User: The target is a DUF2129 domain-containing protein from Mycoplasmatota.

Target sequence: MIQRKGIIVFYQSPKVIAEVERLGVHVTYKNENRNYLAGYVDATQFDKIKKLIETVKNVRKVEESLADMKDLDFED

Starting antibody Fv, numbered sequentially along each chain: VH: QVQLVQSGAEVKKPGSSVKVSCKASGGSVISLIASWVRQAPGQGLEWMGGIILVIGTANYAQKFQGRVTITADESTSTAYMELSSLRSEDTAVYYCAREVVLSKDEFEVVWGQGTTVTVSS VL: QSVLTQPPSVSEAPRQRVTISCSGSSSNSGRILVNWYQQLPGKAPKLLIYYDDDRASGVSDRFSGSKSGTSASLAISGLQSEDEADYYCAATNSSKRTQVFGGGTQLTVL

In silico complex, binder last:
């Protein structure tokens, strides 16, 4: 089983959602009222992807989600 | 500052393959995606494919699926495009492009000089 | 839907404003990001606008981009003779991680 890590991206513009998805984030949740998204990445790539996303214009901060992302089973 | 230098022009026969290289040099930048775009004489730009450098995943235009392979070696900052089963309509200038972050919040797409590939019998 | 339609040519007088359209149908499978490129004769393309409306570093504020629905536009104000070039839109599908170029628009400054 591929290990995954949860990632949370706080943004200033909703187009960040598309930008980070293009860079490898599997987006699973968006809160457009509070301007953040949540998703997952391959755990071996987390640090590299976090550093990339931090360079994206309109990204405020990037955090690891402490919630277990392995068995996400709700849909939007 | 950031420059992409491509390998030299090639003359190829139909049915053969070509592999074009694209080396990035100059400046300290964060590279996101390397892409290949071609332009036939007198025609527009045509996207062939690209590779997400951090994860190594390549994606291709449907037209080229099965004939094109894009790879990257980040230890040498070089991307490659190989196109097989060449036909005369593959005669074009082949460009590499690299999406980079130059400094805080400065995004750029840097282009190579182009590589002319001529396919004739 | 991977076709982007641009007018083949546009022309406008010096110091005036021109708008170049880029239209197509977007897929439901992902979000679309649009870039604009300028290509001078015999040269590689140059990025003008990325991700719909952000101006690339060093690009004059005479250039602006916008997007609404399936349509994107590049506007050039204060037209100068050096703006004569071919202009391409390119749409990136964020989930498929693919790109398509429009057919290009030849701008003439008369």
């Amino acid at each position: 089983m591929i290990q995954r890590k949860g990632i949370i991206v706080f943004y200033q513009s909703p187009k960040v959602i598309a930008e980070v998805e293009r860079l490898g984030v599997h987006v699973t949740y968006k809160n457009e009222n509070r301007n953040y998204l949540a998703g997952y990445v391959d755990a071996t790539q987390f640090d590299k992807i976090k550093k990339l996303i931090e360079t994206v214009k309109n990204v405020r901060k990037v955090e690891e989600s402490l919630a277990d992302m392995k068995d996400l089973d709700f849909e939007d | 500052q950031v420059q992409l230098v491509q390998s030299g022009a090639e003359v190829k026969k139909p049915g053969s393959s070509v592999k074009v290289s694209c080396k990035a040099s100059g400046g300290s930048v964060i590279s996101l995606i390397a892409s290949w775009v071609r332009q036939a004489p007198g025609q527009g730009l045509e996207w062939m494919g690209g590779i997400i450098l951090v994860i190594g995943t390549a994606n291709y235009a449907q037209k080229f699926q099965g004939r094109v392979t894009i790879t990257a070696d980040e230890s040498t900052s070089t991307a490659y495009m190989e196109l097989s089963s060449l036909r005369s309509e593959d005669t074009a200038v082949y460009y590499c492009a690299r999406e980079v972050v130059l400094s805080k919040d400065e995004f750029e797409v840097v282009w190579g000089q182009g590589t002319t590939v001529t396919v004739s019998s | 839907q991977s076709v982007l339609t641009q007018p083949p040519s546009v022309s406008e007088a010096p110091r005036q404003r021109v708008t170049i359209s880029c239209s197509g149908s977007s897929s439901n499978s992902g979000r679309i990001l649009v870039n604009w490129y300028q290509q001078l004769p015999g040269k590689a393309p140059k990025l003008l606008i990325y991700y719909d409306d952000d101006r690339a570093s060093g690009v004059s504020d005479r250039f602006s981009g916008s997007k609404s629905g399936t349509s994107a536009s590049l506007a050039i104000s204060g037209l100068q003779s050096e703006d004569e070039a071919d202009y391409y839109c390119a749409a990136t599908n964020s989930s498929k991680r693919t790109q398509v170029f429009g057919g290009g628009t030849q701008l003439t400054v008369l």

All structures and outcomes here come from a predictive model, with no binding measured.

The first round makes light L33Y and S94R. Light L33 packs on target A18 and E19, while light S94 touches A18 and hydrogen-bonds to E21. True or false: predicted binding falls below the parent sequence's.

Reply: True, far below. The model cannot place the binder with confidence. The larger side chains may crowd the target helix around A18, though either could be responsible.

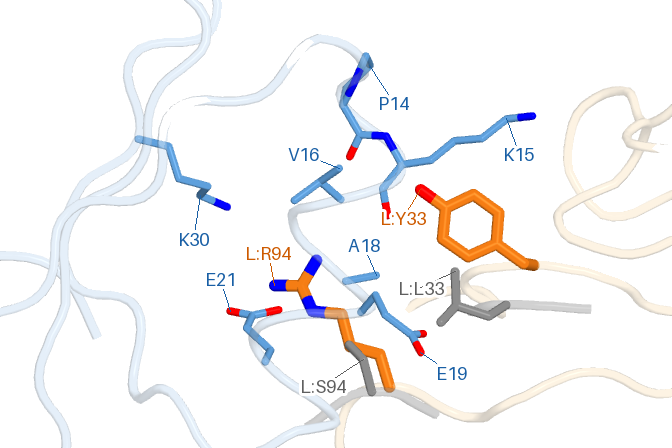
Light S94R and L33Y near target A18, E19 and E21, with old side chains gray, new ones orange and target residues blue. In every panel, a dashed line is a polar contact in that particular model; the discussion ignores those that don't recur across predictions.

User: Light D53 forms a salt bridge with target K15, and light S95 grazes E21. Following light D53Y and S95D, how does predicted binding compare?

Reply: It is worse than the parent sequence's. The tyrosine packs on K15 without pairing with its charge, and the new aspartate sits near acidic E21. Lost attraction and added repulsion could each contribute.

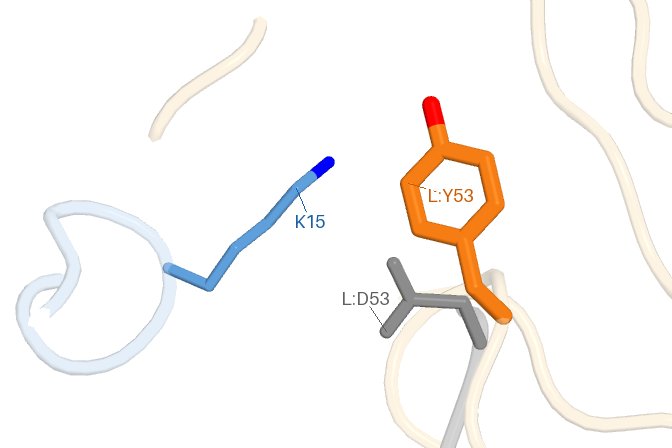
Light D53Y beside target K15.

User: Next are light R31Y and S94Y. Both old residues touch target A18; the arginine also lies near the like-charged K30, and the serine bonds to E21. Is predicted binding stronger or weaker?

Reply: Weaker. Light Y31 makes no lasting contact, light Y94 touches A18 without the E21 bond, and light L33 loses its packing. The rings seem to fit this patch poorly.

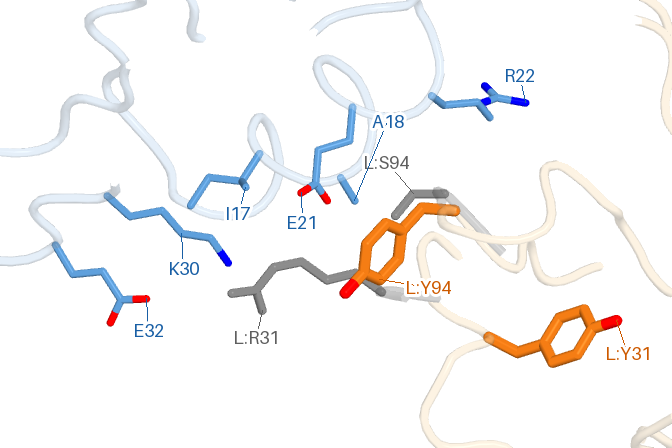
Light S94Y and R31Y around target A18, E21 and K30.

User: Heavy L32 packs on target L52, and heavy I52 brushes R22 and L23. Claim: heavy L32V with I52D improves predicted binding. Agree or disagree?

Reply: Disagree; it is expected to bind worse. The valine packs on L23 instead, and the aspartate only skims R22. A charge beside this hydrophobic patch may be costly without a firm salt bridge.

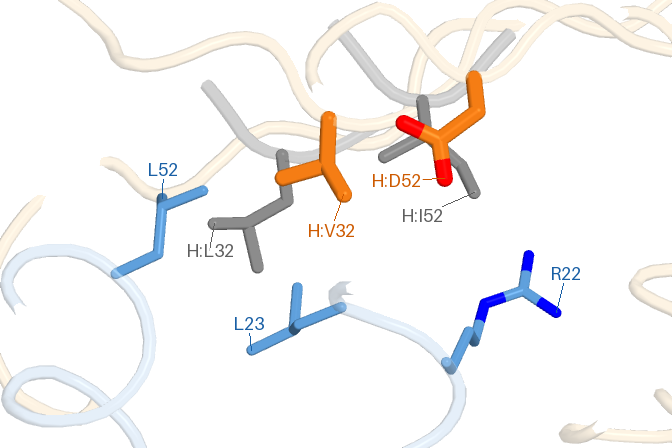
Heavy L32V and I52D near target R22, L23 and L52.

User: Heavy I55 rests on target Q45. Light D54 forms salt bridges with K15 and K57, though it lies near E19. True or false: heavy I55H with light D54W lowers predicted binding.

Reply: True, by a wide margin. The histidine hydrogen-bonds to the backbone of target L23, and the tryptophan packs on the lysines. That packing is probably a poor substitute for charge pairing, although the histidine may share the blame.

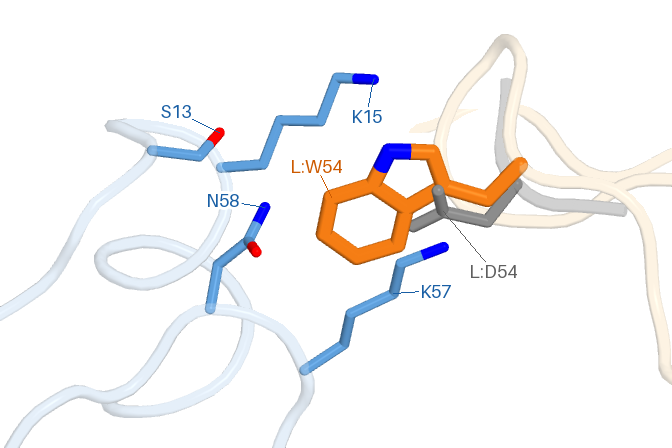
Light D54W beside target K15 and K57.

User: Heavy V54 packs on target K48 and L52. Light R97 lies against R22 and bonds to the E21 backbone. How does predicted binding fare after heavy V54I and light R97N?

Reply: It is worse than the parent sequence's. The isoleucine keeps K48 but loses L52, and the asparagine bonds to the backbone of R22 instead of E21. Either shift could outweigh the new bonds from heavy K104 to the target backbone.

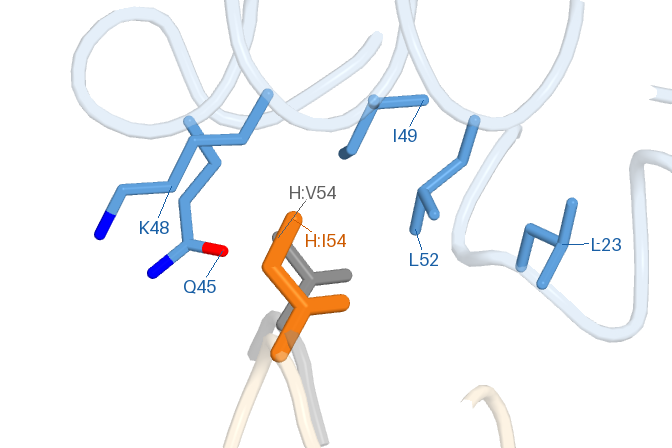
Heavy V54I near target K48 and L52.

User: This round combines heavy V101P and D105G with light Y51G and D54Y. Heavy V101 packs on target T55, and heavy D105 skims T55 through K57. Light Y51 contacts E19 and bonds through its backbone to K15, while light D54 pairs with K15 and K57. Stronger or weaker in the prediction?

Reply: Weaker. The heavy positions keep similar contacts, but light G51 loses the E19 packing. Light Y54 packs on the lysines and bonds to target N58, without salt bridges. The light-chain losses are the likelier cause.

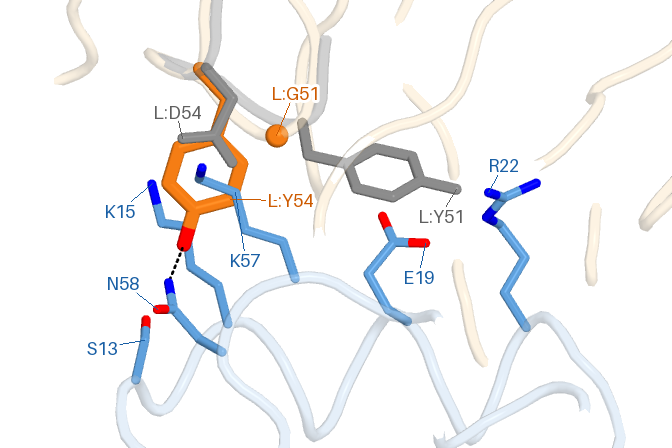
Light D54Y and Y51G near target K15, E19, K57 and N58.

User: Now take heavy V54P, where valine touches target K48 and L52, and light S94G, where serine contacts A18 and E21. Claim: this is predicted to beat the parent sequence. Agree?

Reply: Agree, and it becomes the parent sequence. The proline retains L52, and its backbone hydrogen-bonds to K48. The glycine makes a backbone-to-backbone bond with target R22. Dropping that side chain may let the loop approach more closely, though neither replacement is tested alone.

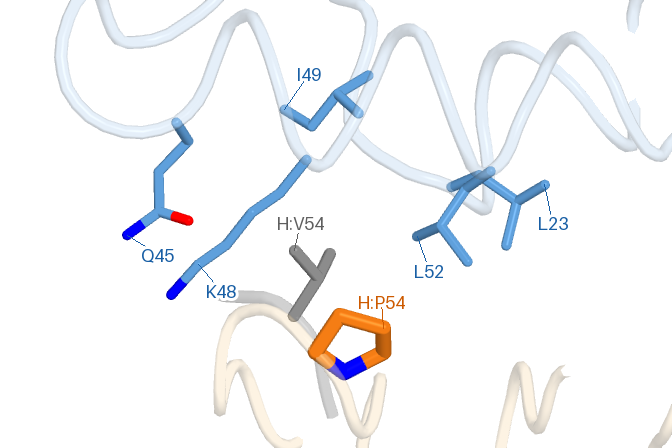
Heavy V54P near target K48 and L52.

User: Next come heavy I30V and I52V with light N28D and T92F. The old residues touch target T55, L23, nothing consistently, and R22, respectively. True or false: predicted binding drops.

Reply: False; it is about equal, so the parent sequence stays. The valines keep their contacts, and light D28 remains unengaged. Light F92 reaches A18, E19 and R22, but light L33 loses E19, so packing may simply be redistributed.

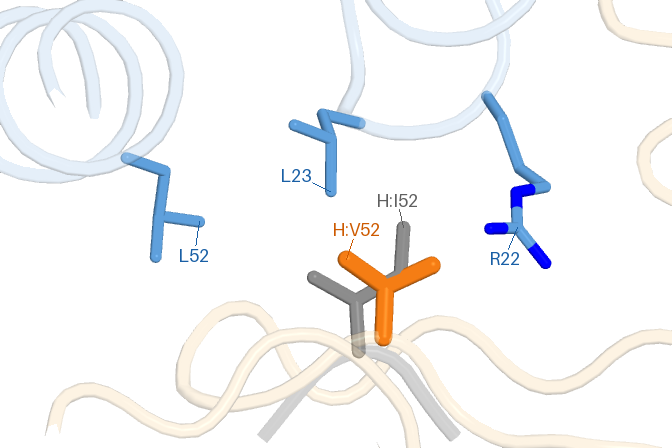
Heavy I52V near target R22, L23 and L52.

User: Consider heavy F107V with light D54L, S95D and R97E. Heavy F107 has no regular contact, light D54 pairs with target K15 and K57, light S95 grazes E21, and light R97 bonds to the E21 and R22 backbone. How does predicted binding compare?

Reply: It is far worse, and the binder docks differently. Light D95 brushes target R60, and the other new residues make no stable contact. Removing the lysines' partner while adding acids near E21 plausibly undermines the original pose.

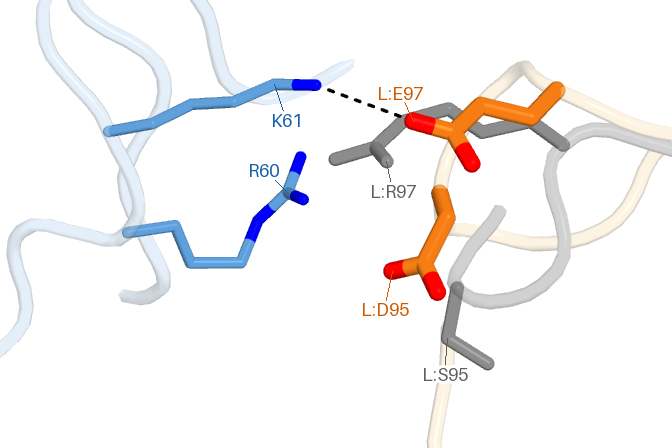
Light R97E and S95D with target R60 and K61, the old binder overlaid on the new pose.

User: Heavy I55 packs on target Q45, K48 and I49, and heavy D105 just reaches K57. With heavy I55L and D105V, is predicted binding stronger or weaker?

Reply: Neither; it is about equal, and the parent sequence stands. The leucine keeps that packing and adds L52 and a backbone bond to Q45. The valine is out of contact, and heavy I33 loses target L23. The gains and losses may cancel.

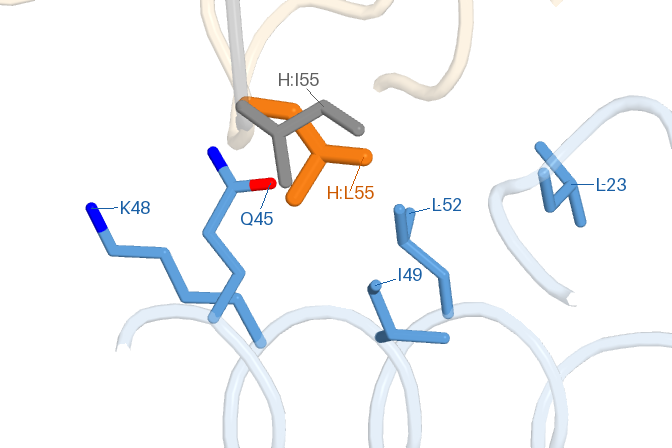
Heavy I55L among target Q45, K48, I49 and L52.

User: Here are heavy E99Y and light R31W, L33Y and G94L. Heavy E99 pairs with target R22 and light R31 with E32; light L33 covers K15, A18 and E19, and light G94 bonds to R22. Claim: predicted binding improves. Agree or disagree?

Reply: Disagree; it is much worse, with no reliable pose. Every replacement adds bulk, and the residues pairing with R22 and E32 are gone. Light L33Y also appears in the first round, which makes it suspect without isolating it.

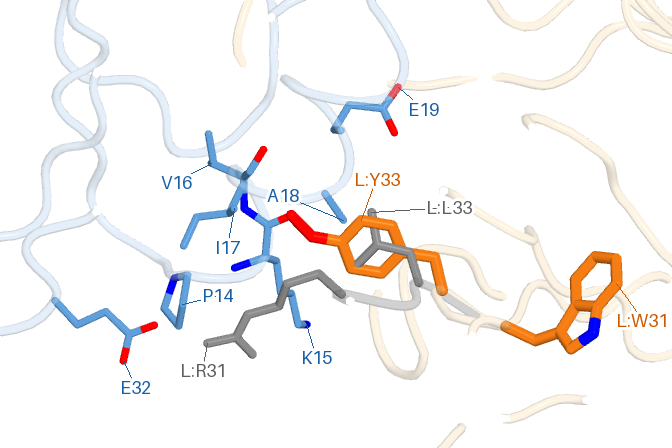
Light L33Y and R31W near target K15, A18, E19 and E32.

User: Light I32 and S95 only brush target A18 and E21, respectively. True or false: light I32A with S95T weakens predicted binding.

Reply: False; it holds level, and the parent sequence is kept. The alanine is out of contact, and the threonine still skims E21. These peripheral positions seem to tolerate small, neutral side chains.

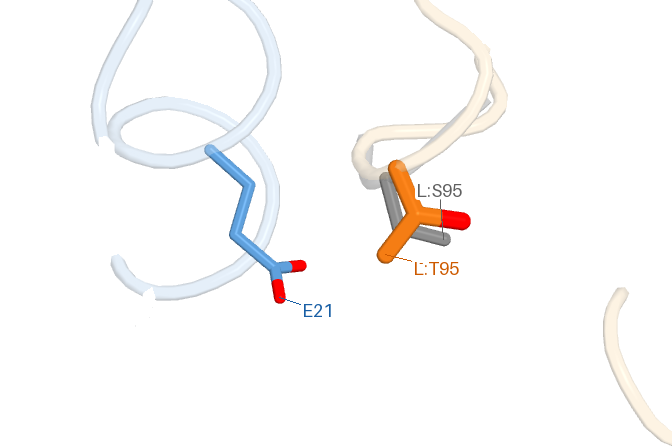
Light S95T beside target E21.

User: What is predicted following heavy L32F, V101H and F107K with light Y51E? Heavy L32 grazes target L23, L52 and their surroundings, heavy V101 packs on T55, and heavy F107 is unengaged. Light Y51 contacts K15, E19 and V56.

Reply: Far worse binding. Heavy F32 packs on L23 and L52, heavy H101 bonds to T55, and heavy K107 pairs with E19. However, that lysine lies near target R22, and light E51 puts an acid beside E19 where tyrosine offered a hydrogen bond. Repulsion may outweigh the gains.

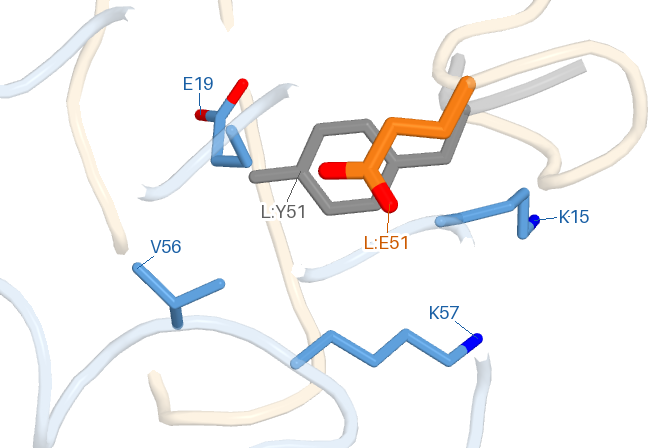
Light Y51E near target K15, E19 and V56.

User: Next are heavy E106D and F107Y with light I32V and Q99T. Of the old residues, only light I32 reaches the target, grazing A18. Stronger or weaker predicted binding?

Reply: Stronger, and these replacements enter the parent sequence. The valine still grazes A18, and the others remain out of contact. The contacts do not explain the gain; an effect on loop shape is possible.

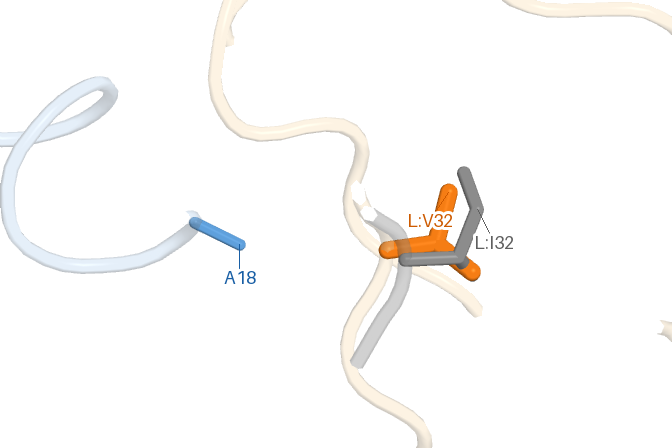
Light I32V beside target A18.

User: Heavy A34 makes no lasting target contact, and light T92 packs on R22. Claim: heavy A34L with light T92S binds better in the model. Agree?

Reply: Agree, so both are kept. The leucine stays off the target, and the serine only brushes R22. Meanwhile, heavy I33 packs on target L23, heavy K104 on T55 and light R97 on G24, though the arginine loses its R22 backbone bond. The benefit may be indirect, through how the loops settle.

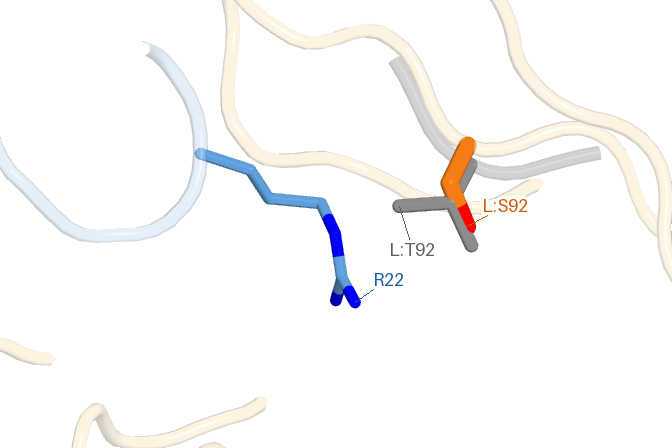
Light T92S beside target R22.

User: Which design is best overall, and what does this target want?

Reply: The latest parent sequence, predicted to bind far better than the start, with a confidently modelled interface. It carries heavy A34L, V54P, E106D and F107Y, and light I32V, T92S, S94G and Q99T.

Final sequence: VH: QVQLVQSGAEVKKPGSSVKVSCKASGGSVISLILSWVRQAPGQGLEWMGGIILPIGTANYAQKFQGRVTITADESTSTAYMELSSLRSEDTAVYYCAREVVLSKDDYEVVWGQGTTVTVSS VL: QSVLTQPPSVSEAPRQRVTISCSGSSSNSGRVLVNWYQQLPGKAPKLLIYYDDDRASGVSDRFSGSKSGTSASLAISGLQSEDEADYYCAASNGSKRTTVFGGGTQLTVL

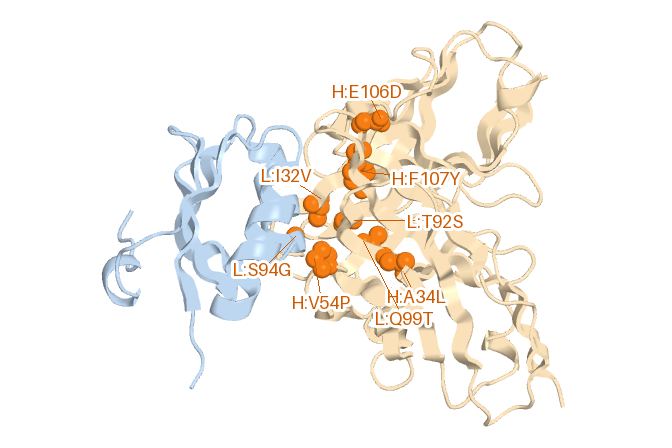
The final complex, with the target pale blue, the binder pale orange and side chains that differ from the start as orange spheres.

The predictions favor matched charges: aspartates at light 53 and 54 for target K15, the latter also for K57, glutamate at heavy 99 for R22, and arginine at light 31 for E32. Light Y51 supplies a ring and hydrogen bond for target E19, while light R97 and heavy K104 bond to the target backbone.

They also favor compact hydrophobic packing: light L33 around target A18, heavy I33 and I52 on L23, heavy I30 and V101 on T55, and heavy P54 with isoleucine or leucine at heavy 55 along the Q45 to L52 helix. Glycine suits light 94, where the backbone meets R22.

Since the replacements come in groups, individual effects remain inferences. Still, the predictions argue against bulky replacements at light 31, 33 and 94, new acids near target E19 or E21, and trading the lysines' acidic partners for hydrophobic side chains.